# Nanobody variants against an HNH endonuclease

The target was an HNH endonuclease from Pseudomonadota, possibly a single domain of it.

Target sequence: MTTEMMALPDPYVPSLDTCVFTEDEKAAIAKAIATQKPWDWKPGGAEEANLVAAKVKIRDLHRARHGDRCCYCRFPLHGGGHFIVDPEHVLPKSLAAYRPLAYTVWNLGIACKRCNMQYKRAKIDFVVDAVSAAALQDSANYRLVHPNFDLYKEHISISIEMNDDVTLIKYTKQPGSEKGPYTYDYFNLKEREVGSFDAAQGLDVPDDLGKGAQEAQELARKFGQ

Starting nanobody, numbered sequentially like the target: QLQLQESGPGLVKPSETLSLTCTVSGGDSISGVGFWGWIRQPPGKGLEWIGHIFFLGITNYNPSLENRVTISVDTSKNQFSLKLSSVTAADTAVYYCARAGLETPNFDHRGQGTLVTVSS

Predicted complex (target, then binder):
Amino acid sequence: MTTEMMALPDPYVPSLDTCVFTEDEKAAIAKAIATQKPWDWKPGGAEEANLVAAKVKIRDLHRARHGDRCCYCRFPLHGGGHFIVDPEHVLPKSLAAYRPLAYTVWNLGIACKRCNMQYKRAKIDFVVDAVSAAALQDSANYRLVHPNFDLYKEHISISIEMNDDVTLIKYTKQPGSEKGPYTYDYFNLKEREVGSFDAAQGLDVPDDLGKGAQEAQELARKFGQ
Amino acid sequence: QLQLQESGPGLVKPSETLSLTCTVSGGDSISGVGFWGWIRQPPGKGLEWIGHIFFLGITNYNPSLENRVTISVDTSKNQFSLKLSSVTAADTAVYYCARAGLETPNFDHRGQGTLVTVSS
């Protein structure tokens, strides 16, 4: 099989091609892929050190490409709410057939724990063609904004206003983008907006409100500044 | 419906190379996502994994055999093959080719098997 890339420009800097593994790192990766859990394999010794070095290269690449922000929700990973730096496998390593992609840089990014562990997990329902190898590097094959094949701001953008005591979050879905609205819904980004507004107002929803009263309370919160 | 058919010589002399081919038919492309492999069962023993090849050409081999095993793919014929060099009587077994798809953790389909005997 050829290693030739599909014909889309890399929208981020540094380019994926700058992530170069040593021969020892490549050998360690090849062995890791032979295991059932290639990302979690711990052989000990120099071999484990080579895997750690490869992971550091991958993490540092994607941190630079995404400015230390989650590849899905764009919330800062080191200065905001639910920040944890997790390696993100777009095509999940838990599906045995995708195991060869566990250390493949175009299949990786950085994501907060909320997006990775709560919403995306090991799902592939955002993939149009999960089987064709040629389709896997095609931006059109993904219904969500892909960390490496799509420029995020062309589909959806985030605005964060911070004052001493208050943080407000707003997402703007770009006109004409199908991926923007899909990503917004897939990761429930509305929850981040509403939660930031509620925290800024100091409001809680009473447990005993009926459905209609809850709707009225939410409208009051939204507009009752 | 997926069919896997092993073919190759049933008798191989010691020190020579065992060579088998698996022909895949019934809808699956060997170049699609998944992995394809070989298992064997020596007489009176359990199944032994030999190795497999992923759709991207990455191979994984049983460490006990890795110095002697080559698995390769011919996408034009929708076939994959096994070569096991320097065979001994211990390599006498029923050999099966096998397939695993996207969501299965192990092989989920195999051929009927072919007996290969290593004998002088």
């Amino acid at each position: 099989m050829t290693t030739e890339m599909m014909a889309l420009p890399d929208p981020y800097v540094p380019s994926l091609d700058t992530c170069v593994f040593t021969e020892d790192e490549k050998a360690a990766i090849a062995k890791a892929i032979a295991t059932q859990k290639p990302w979690d394999w711990k052989p000990g010794g120099a071999e484990e050190a080579n895997l750690v070095a490869a992971k550091v290269k991958i993490r540092d690449l994607h941190r630079a490409r995404h400015g230390d922000r989650c590849c899905y929700c764009r919330f800062p990973l080191h200065g905001g709410g639910h920040f944890i730096v997790d390696p993100e496998h777009v095509l999940p390593k838990s599906l045995a057939a995708y195991r060869p992609l566990a250390y493949t840089v175009w299949n990786l990014g950085i994501a907060c724990k909320r997006c990775n562990m709560q919403y995306k997990r090991a799902k592939i329902d955002f993939v149009v063609d999960a089987v064709s190898a040629a389709a896997l590097q095609d931006s059109a094959n993904y219904r969500l904004v892909h960390p490496n094949f799509d420029l995020y701001k062309e589909h959806i953008s985030i605005s964060i206003e911070m004052n001493d005591d208050v943080t407000l979050i707003k997402y703007t879905k770009q006109p004409g983008s199908e991926k923007g609205p899909y990503t917004y819904d897939y990761f429930n980004l509305k929850e981040r907006e509403v939660g930031s507004f509620d925290a800024a107002q100091g409001l809680d929803v009473p447990d005993d409100l009926g459905k209609g009263a809850q709707e009225a309370q939410e409208l009051a919160r939204k507009f009752g500044q | 419906q997926l069919q896997l058919q092993e073919s190759g010589p049933g008798l191989v002399k010691p020190s020579e190379t065992l060579s088998l081919t698996c022909t895949v038919s019934g809808g699956d492309s060997i170049s699609g996502v998944g992995f394809w492999g070989w298992i064997r069962q020596p007489p009176g023993k359990g199944l032994e994994w030999i190795g497999h090849i992923f759709f991207l050409g990455i191979t994984n081999y049983n460490p006990s055999l890795e110095n002697r095993v080559t698995i390769s793919v011919d996408t034009s014929k929708n076939q994959f093959s096994l070569k096991l060099s320097s065979v001994t009587a211990a390599d006498t077994a029923v050999y099966y080719c096998a397939r695993a798809g996207l969501e299965t953790p192990n092989f989920d389909h195999r051929g009927q098997g072919t007996l290969v005997t290593v004998s002088s």

Every structure and effect on binding described here came from computation rather than measurement.

## 1. F35I+F54N

F35I+F54N was predicted to destabilize the complex greatly. In the starting binder, Phe35 in CDR1 lay against target Ala96, and Phe54 in CDR2 against target Arg99 and Pro100. The variant could not be placed reliably, perhaps because it lacked both rings, and the start remained the working design.

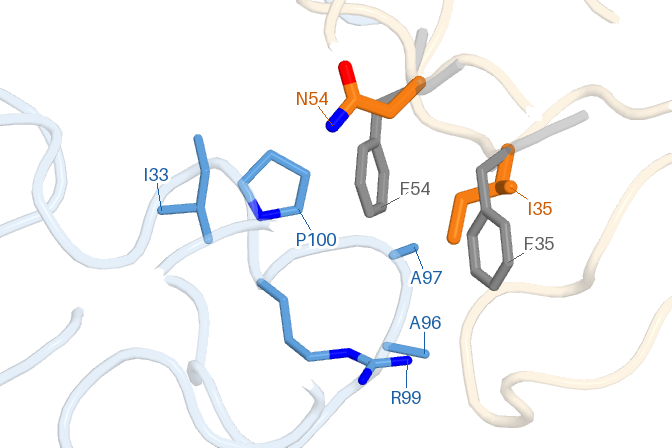
F35I+F54N near target Ala96, Arg99 and Pro100, with old side chains gray, new ones orange and target residues blue. Here and below, any dashes link polar atoms that lie close in one sampled model; the description keeps to bonds found in a majority of the models.

## 2. V33I+F54Y

Predicted affinity fell sharply with V33I+F54Y. Binder Val33 in CDR1 had nestled among target Ala97, Tyr98 and Val131, sharing a backbone hydrogen bond with the last. Both mutations added bulk, so crowding was plausible, but no dependable structure emerged to confirm it.

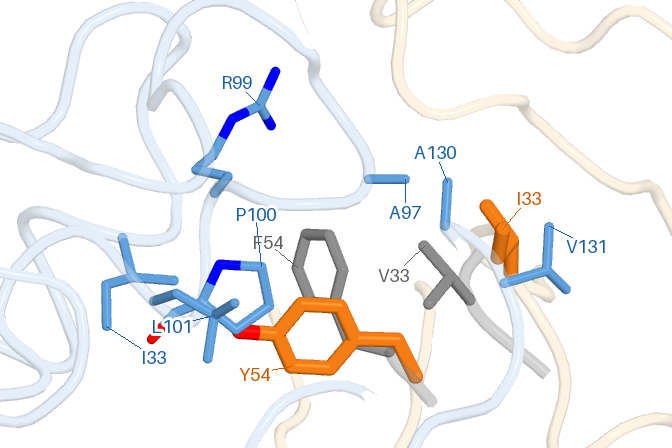
V33I+F54Y laid onto the working design's pose, near target Ala97, Arg99, Pro100 and Val131.

## 3. N60D+G101P

N60D+G101P was far less likely to bind, by the model. Binder Asn60 in CDR2 had touched target Ala34, while Gly101 in CDR3 only grazed target Ala97. The variant's position was uncertain; either the new charge or proline's restriction of the loop could have been responsible.

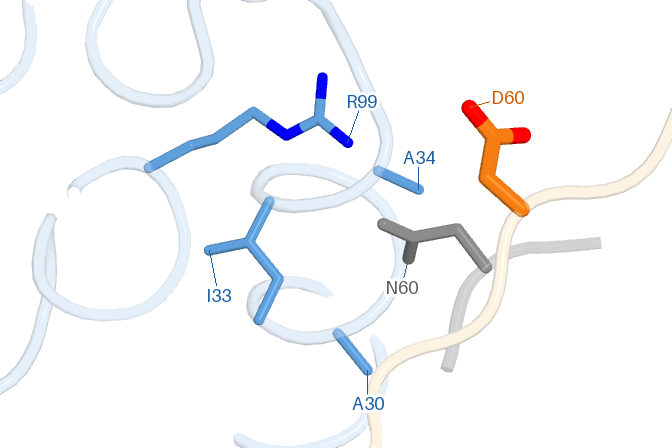
N60D near target Ile33, Ala34 and Arg99.

## 4. V33T+L102W

With V33T+L102W, predicted binding was greatly reduced. Binder Leu102 in CDR3 had rested on target Leu95, Tyr98 and Ile124. No convincing arrangement was found, and both a bulky indole there and a polar hydroxyl at binder position 33 were possible causes.

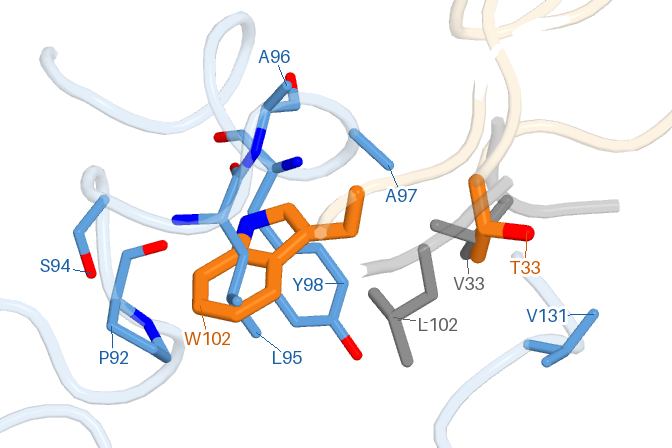
V33T+L102W superimposed on the working design's pose, beside target Leu95, Ala97, Tyr98 and Val131.

## 5. G101N+L102I

Predicted affinity fell with G101N+L102I. These neighbouring mutations removed a flexible glycine from CDR3 and moved the branch point of the side chain facing target Leu95 and Tyr98. The new contacts were unresolved, so neither could be singled out.

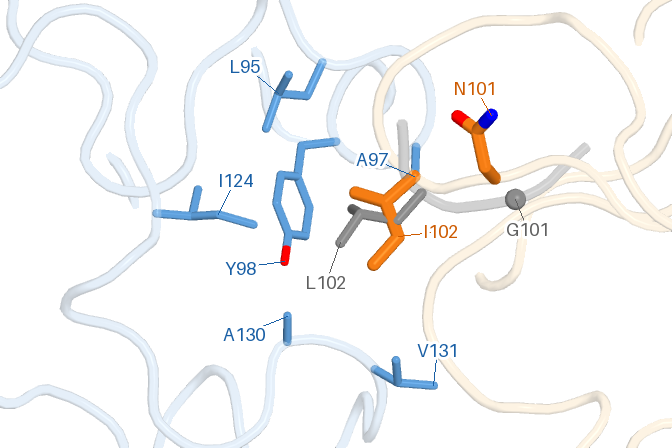
G101N+L102I near target Leu95, Ala97, Tyr98 and Ile124.

## 6. L56E+G101Y

The modelled interface deteriorated severely with L56E+G101Y. Binder Leu56 in CDR2 had made a hydrophobic contact with target Leu101, which glutamate would probably suit poorly. Like the earlier variants replacing binder Gly101, this one had no reliable placement, hinting that the loop needed glycine, although each carried a second mutation.

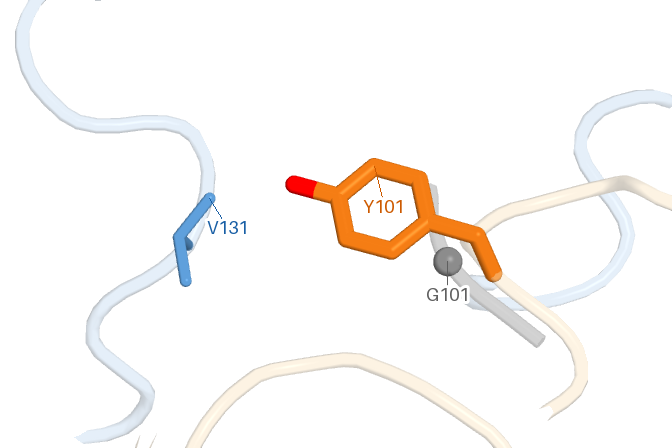
G101Y laid onto the working design's pose, with target Val131.

## 7. F54L+N60R

F54L+N60R reduced predicted binding. It removed the binder's ring from target Arg99 and Pro100 and put a long, positive side chain at the position facing target Ala34. Lost packing or poor accommodation of arginine might explain this, but the geometry was too uncertain to tell.

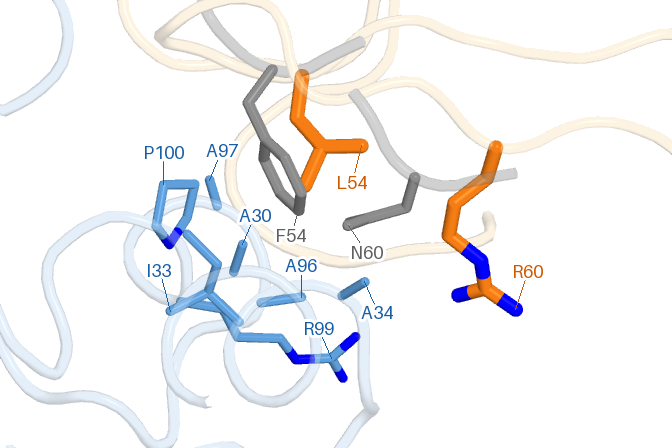
F54L+N60R beside target Ala34, Arg99 and Pro100.

## 8. F35I+L102I

Predicted affinity rose sharply with F35I+L102I, which became the working design. Binder Ile35 kept target Ala96 and added Ala97. Binder Ile102 retained target Leu95 and Tyr98, left Ile124, and gained Ala97, Ala130 and Val131. Elsewhere, binder Asn60 formed a hydrogen bond to target Arg99, and binder Phe55 traded target Ala133 for Pro100 and Leu101.

Compact, branched side chains apparently fitted this nonpolar surface well. Each mutation had fared poorly with another partner, casting suspicion on F54N and G101N, but neither isoleucine was tested alone.

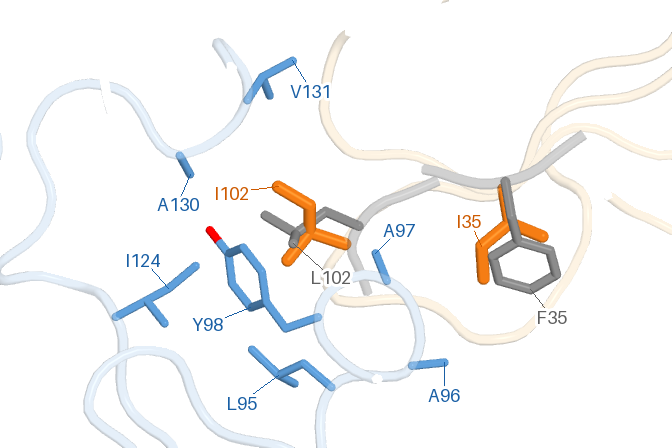
F35I+L102I among target Leu95, Ala96, Ala97, Tyr98, Ala130 and Val131.

## 9. G32M+I102F

G32M+I102F was predicted to destabilize the complex and was dropped. Binder Met32 in CDR1 merely brushed target Val131. Binder Phe102 gained backbone hydrogen bonds with target Ala96 and Ala97 but lost Leu95, Ala130 and Val131. Binder Glu103 shifted away from target Ile124, and binder Asn60 lost its bond to target Arg99. The new contacts apparently did not repay these losses.

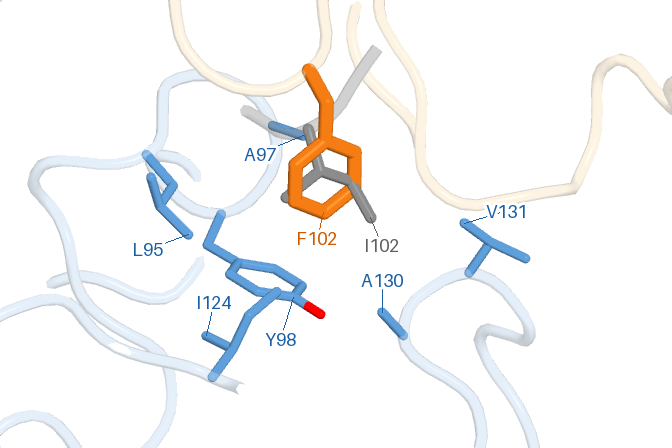
I102F near target Leu95, Ala97, Tyr98 and Val131.

## 10. V33W+F54M

By the model, V33W+F54M was much less likely to bind. Binder Val33 had been surrounded by target Ala97, Tyr98, Val131 and Leu136, probably leaving little room for tryptophan. Methionine also replaced a flat ring that covered target Ala96, Ala97, Arg99 and Pro100. No trustworthy complex was obtained.

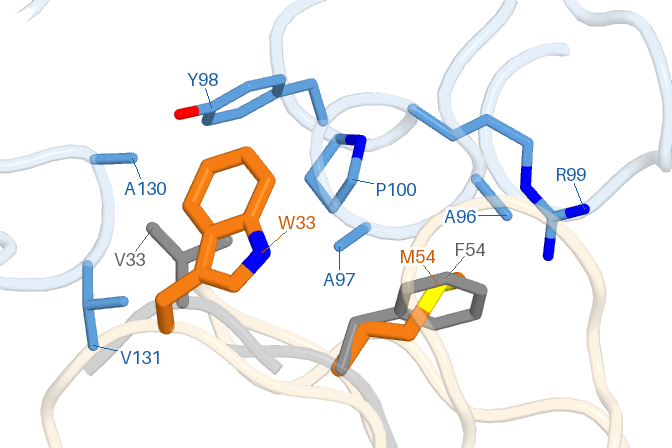
V33W+F54M overlaid on the working design's pose, near target Ala97, Tyr98, Arg99, Pro100 and Val131.

## 11. G34I+F55H

G34I+F55H greatly reduced predicted binding. Binder Gly34 in CDR1 had lightly touched target Ala97, and Phe55 in CDR2 had covered target Pro100, Leu101 and Leu136. Added bulk at the glycine or a more polar ring on that hydrophobic patch might explain why the variant found no clear placement.

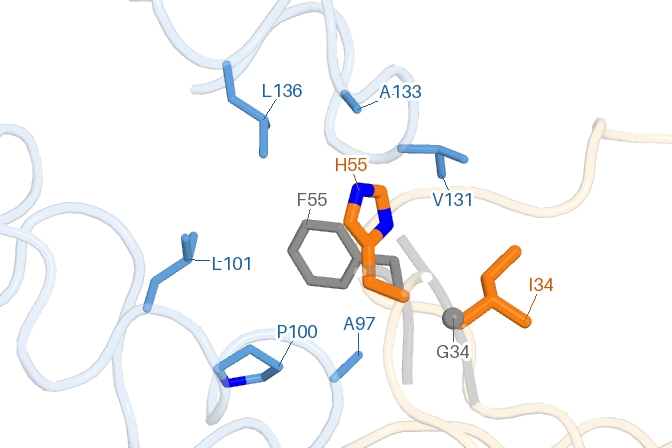
G34I+F55H laid onto the working design's pose, beside target Ala97, Pro100, Leu101 and Leu136.

## 12. L56V+I58F

The modelled interface deteriorated with L56V+I58F. In CDR2, Val56 preserved leucine's contact with target Pro100, while binder Phe58 kept target Ile33 but exchanged Pro100 for Ala34. Binder Phe55 lost target Pro100 and Leu101, and binder Val33 lost target Ala97. Despite gains elsewhere, the hold around target Pro100 seemed to loosen.

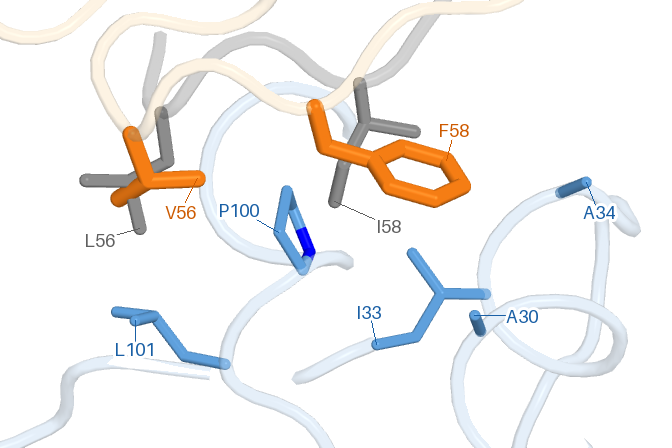
L56V+I58F near target Ile33, Ala34, Pro100 and Leu101.

## 13. H52D+N60T

H52D+N60T lowered predicted affinity. In CDR2, His52 had skimmed target Arg99, whereas Asp52 made no lasting contact despite its complementary charge. Binder Thr60 kept the hydrogen bond to the backbone of target Ala34 but lost the one to Arg99, possibly because threonine has less reach than asparagine.

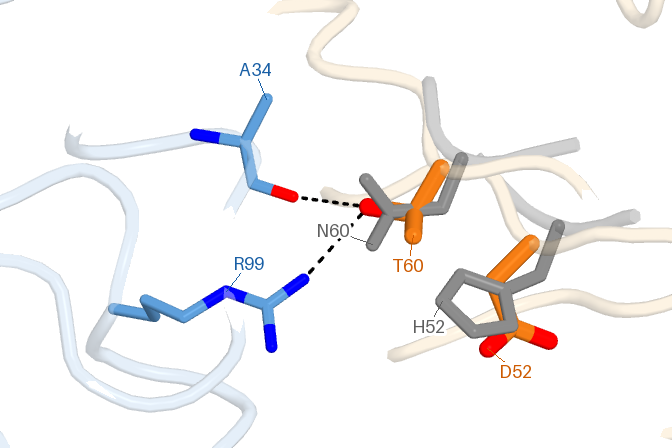
H52D+N60T with target Ala34 and Arg99.

## 14. F55W+T104N

F55W+T104N was predicted to stabilize the complex, and both mutations entered the working design. Binder Trp55 kept target Leu101 and Leu136, exchanged Pro100 for Ala133, and hydrogen-bonded to the backbone of Ala97. An indole offers a broad face and an NH donor that phenylalanine lacks, which may have helped. Binder position 104 in CDR3 made no persistent contact before or after, though an indirect contribution could not be excluded.

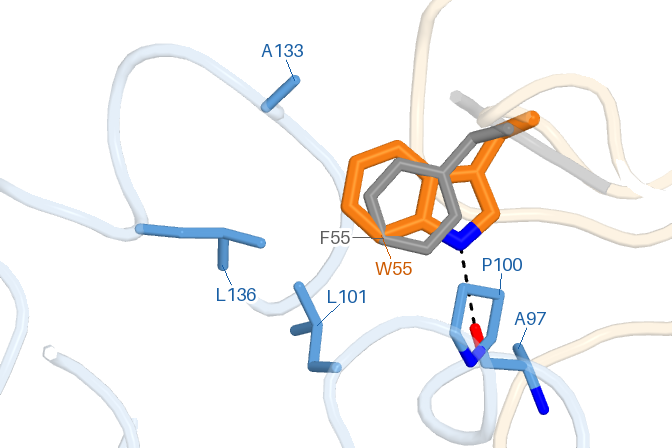
F55W among target Ala97, Pro100, Leu101, Ala133 and Leu136.

## 15. H52Y+F54Y

Predicted binding was reduced by H52Y+F54Y, so neither mutation was kept. Binder Tyr52, like histidine, hardly reached target Arg99. Binder Tyr54 retained target Ala97, Arg99 and Pro100 and even added a hydrogen bond to Arg99. The contacts did not explain the decline.

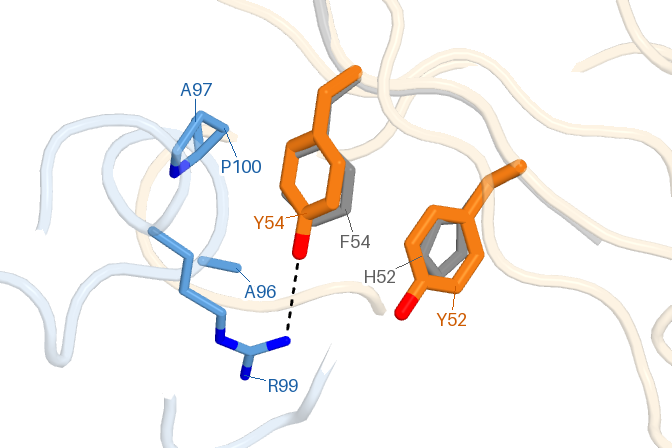
H52Y+F54Y beside target Ala97, Arg99 and Pro100.

## 16. F54N+W55F

With F54N+W55F, predicted affinity fell steeply. The binder lost both the ring over target Arg99 and Pro100 and the indole that bonded to target Ala97, and it could no longer be positioned reliably. Because Phe55 had been tolerated in earlier working designs, F54N was the likelier main cause, consistent with variant 1.

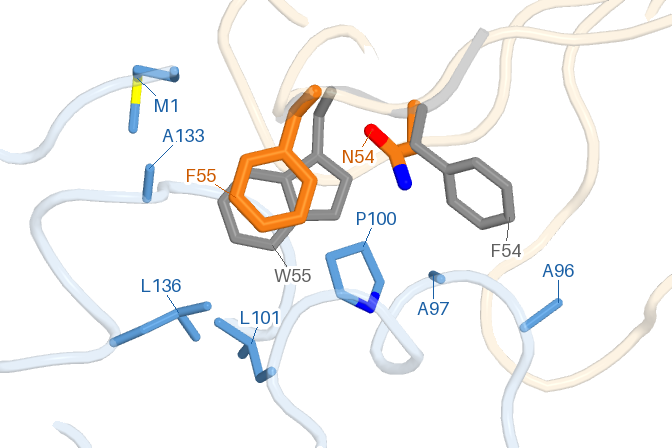
F54N+W55F near target Ala97, Pro100, Leu101 and Leu136.

## 17. D28L+G32D

The modelled interface improved with D28L+G32D, and both mutations were kept. In CDR1, Asp28 had leaned on target Val131, which Leu28 only grazed. Binder Asp32, replacing a glycine that made little contact, settled against target Val131 and hydrogen-bonded to the backbone of Ala133. This may have anchored the loop better, although the two mutations were not separated.

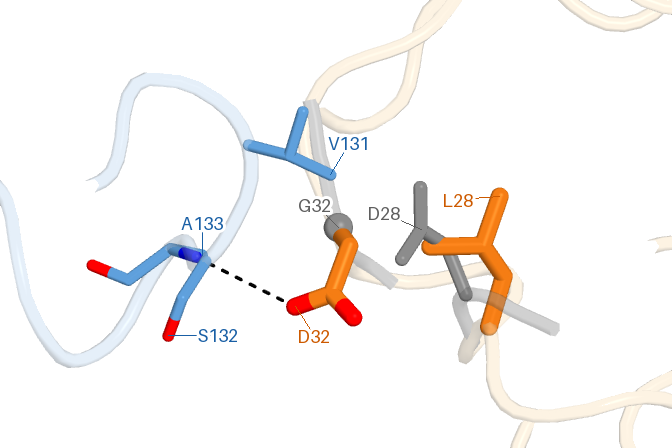
D28L+G32D beside target Val131, Ser132 and Ala133.

## The final design and what the target wants

Variant 17 was the best overall, with a confidently modelled interface and far better predicted binding than the start. It carried D28L+G32D+F35I+F55W+L102I+T104N.

Final sequence: QLQLQESGPGLVKPSETLSLTCTVSGGLSISDVGIWGWIRQPPGKGLEWIGHIFWLGITNYNPSLENRVTISVDTSKNQFSLKLSSVTAADTAVYYCARAGIENPNFDHRGQGTLVTVSS

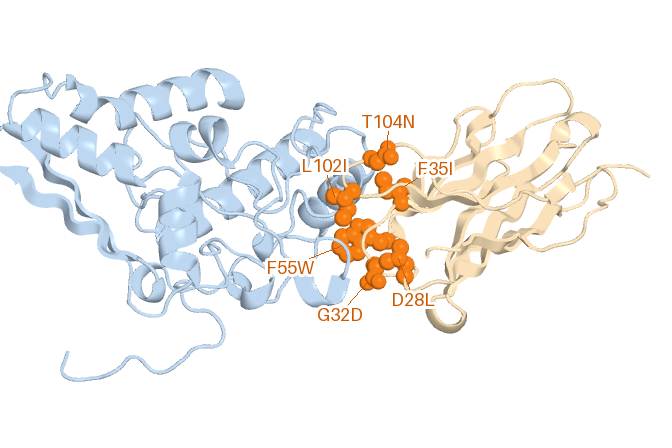
The whole final complex, with the target pale blue, the binder pale orange and side chains that differ from the start as orange spheres.

The predictions favored compact, branched hydrophobic side chains at binder Val33, Ile35 and Ile102, together covering target Leu95 to Tyr98 and the loop residues Ala130 and Val131. They favored aromatics in CDR2: Phe54 over target Arg99 and Pro100, and Trp55 against target Leu101, Ala133 and Leu136. Binder Leu56 and Ile58 extended this packing across target Pro100, Ile33 and Ala34, while binder Glu103 met target Ile124.

The preferred hydrogen bonds mostly reached the target's backbone, from binder Asp32 to Ala133, Val33 to Val131, Trp55 to Ala97 and Asn60 to Ala34. Binder Asn60 also bonded to target Arg99.

The predictions disfavored variants that replaced binder Val33, Phe54, Asn60 or Gly101, or put an aromatic ring at binder position 58 or 102. Since every variant changed two residues, these preferences remained inferences from pairs.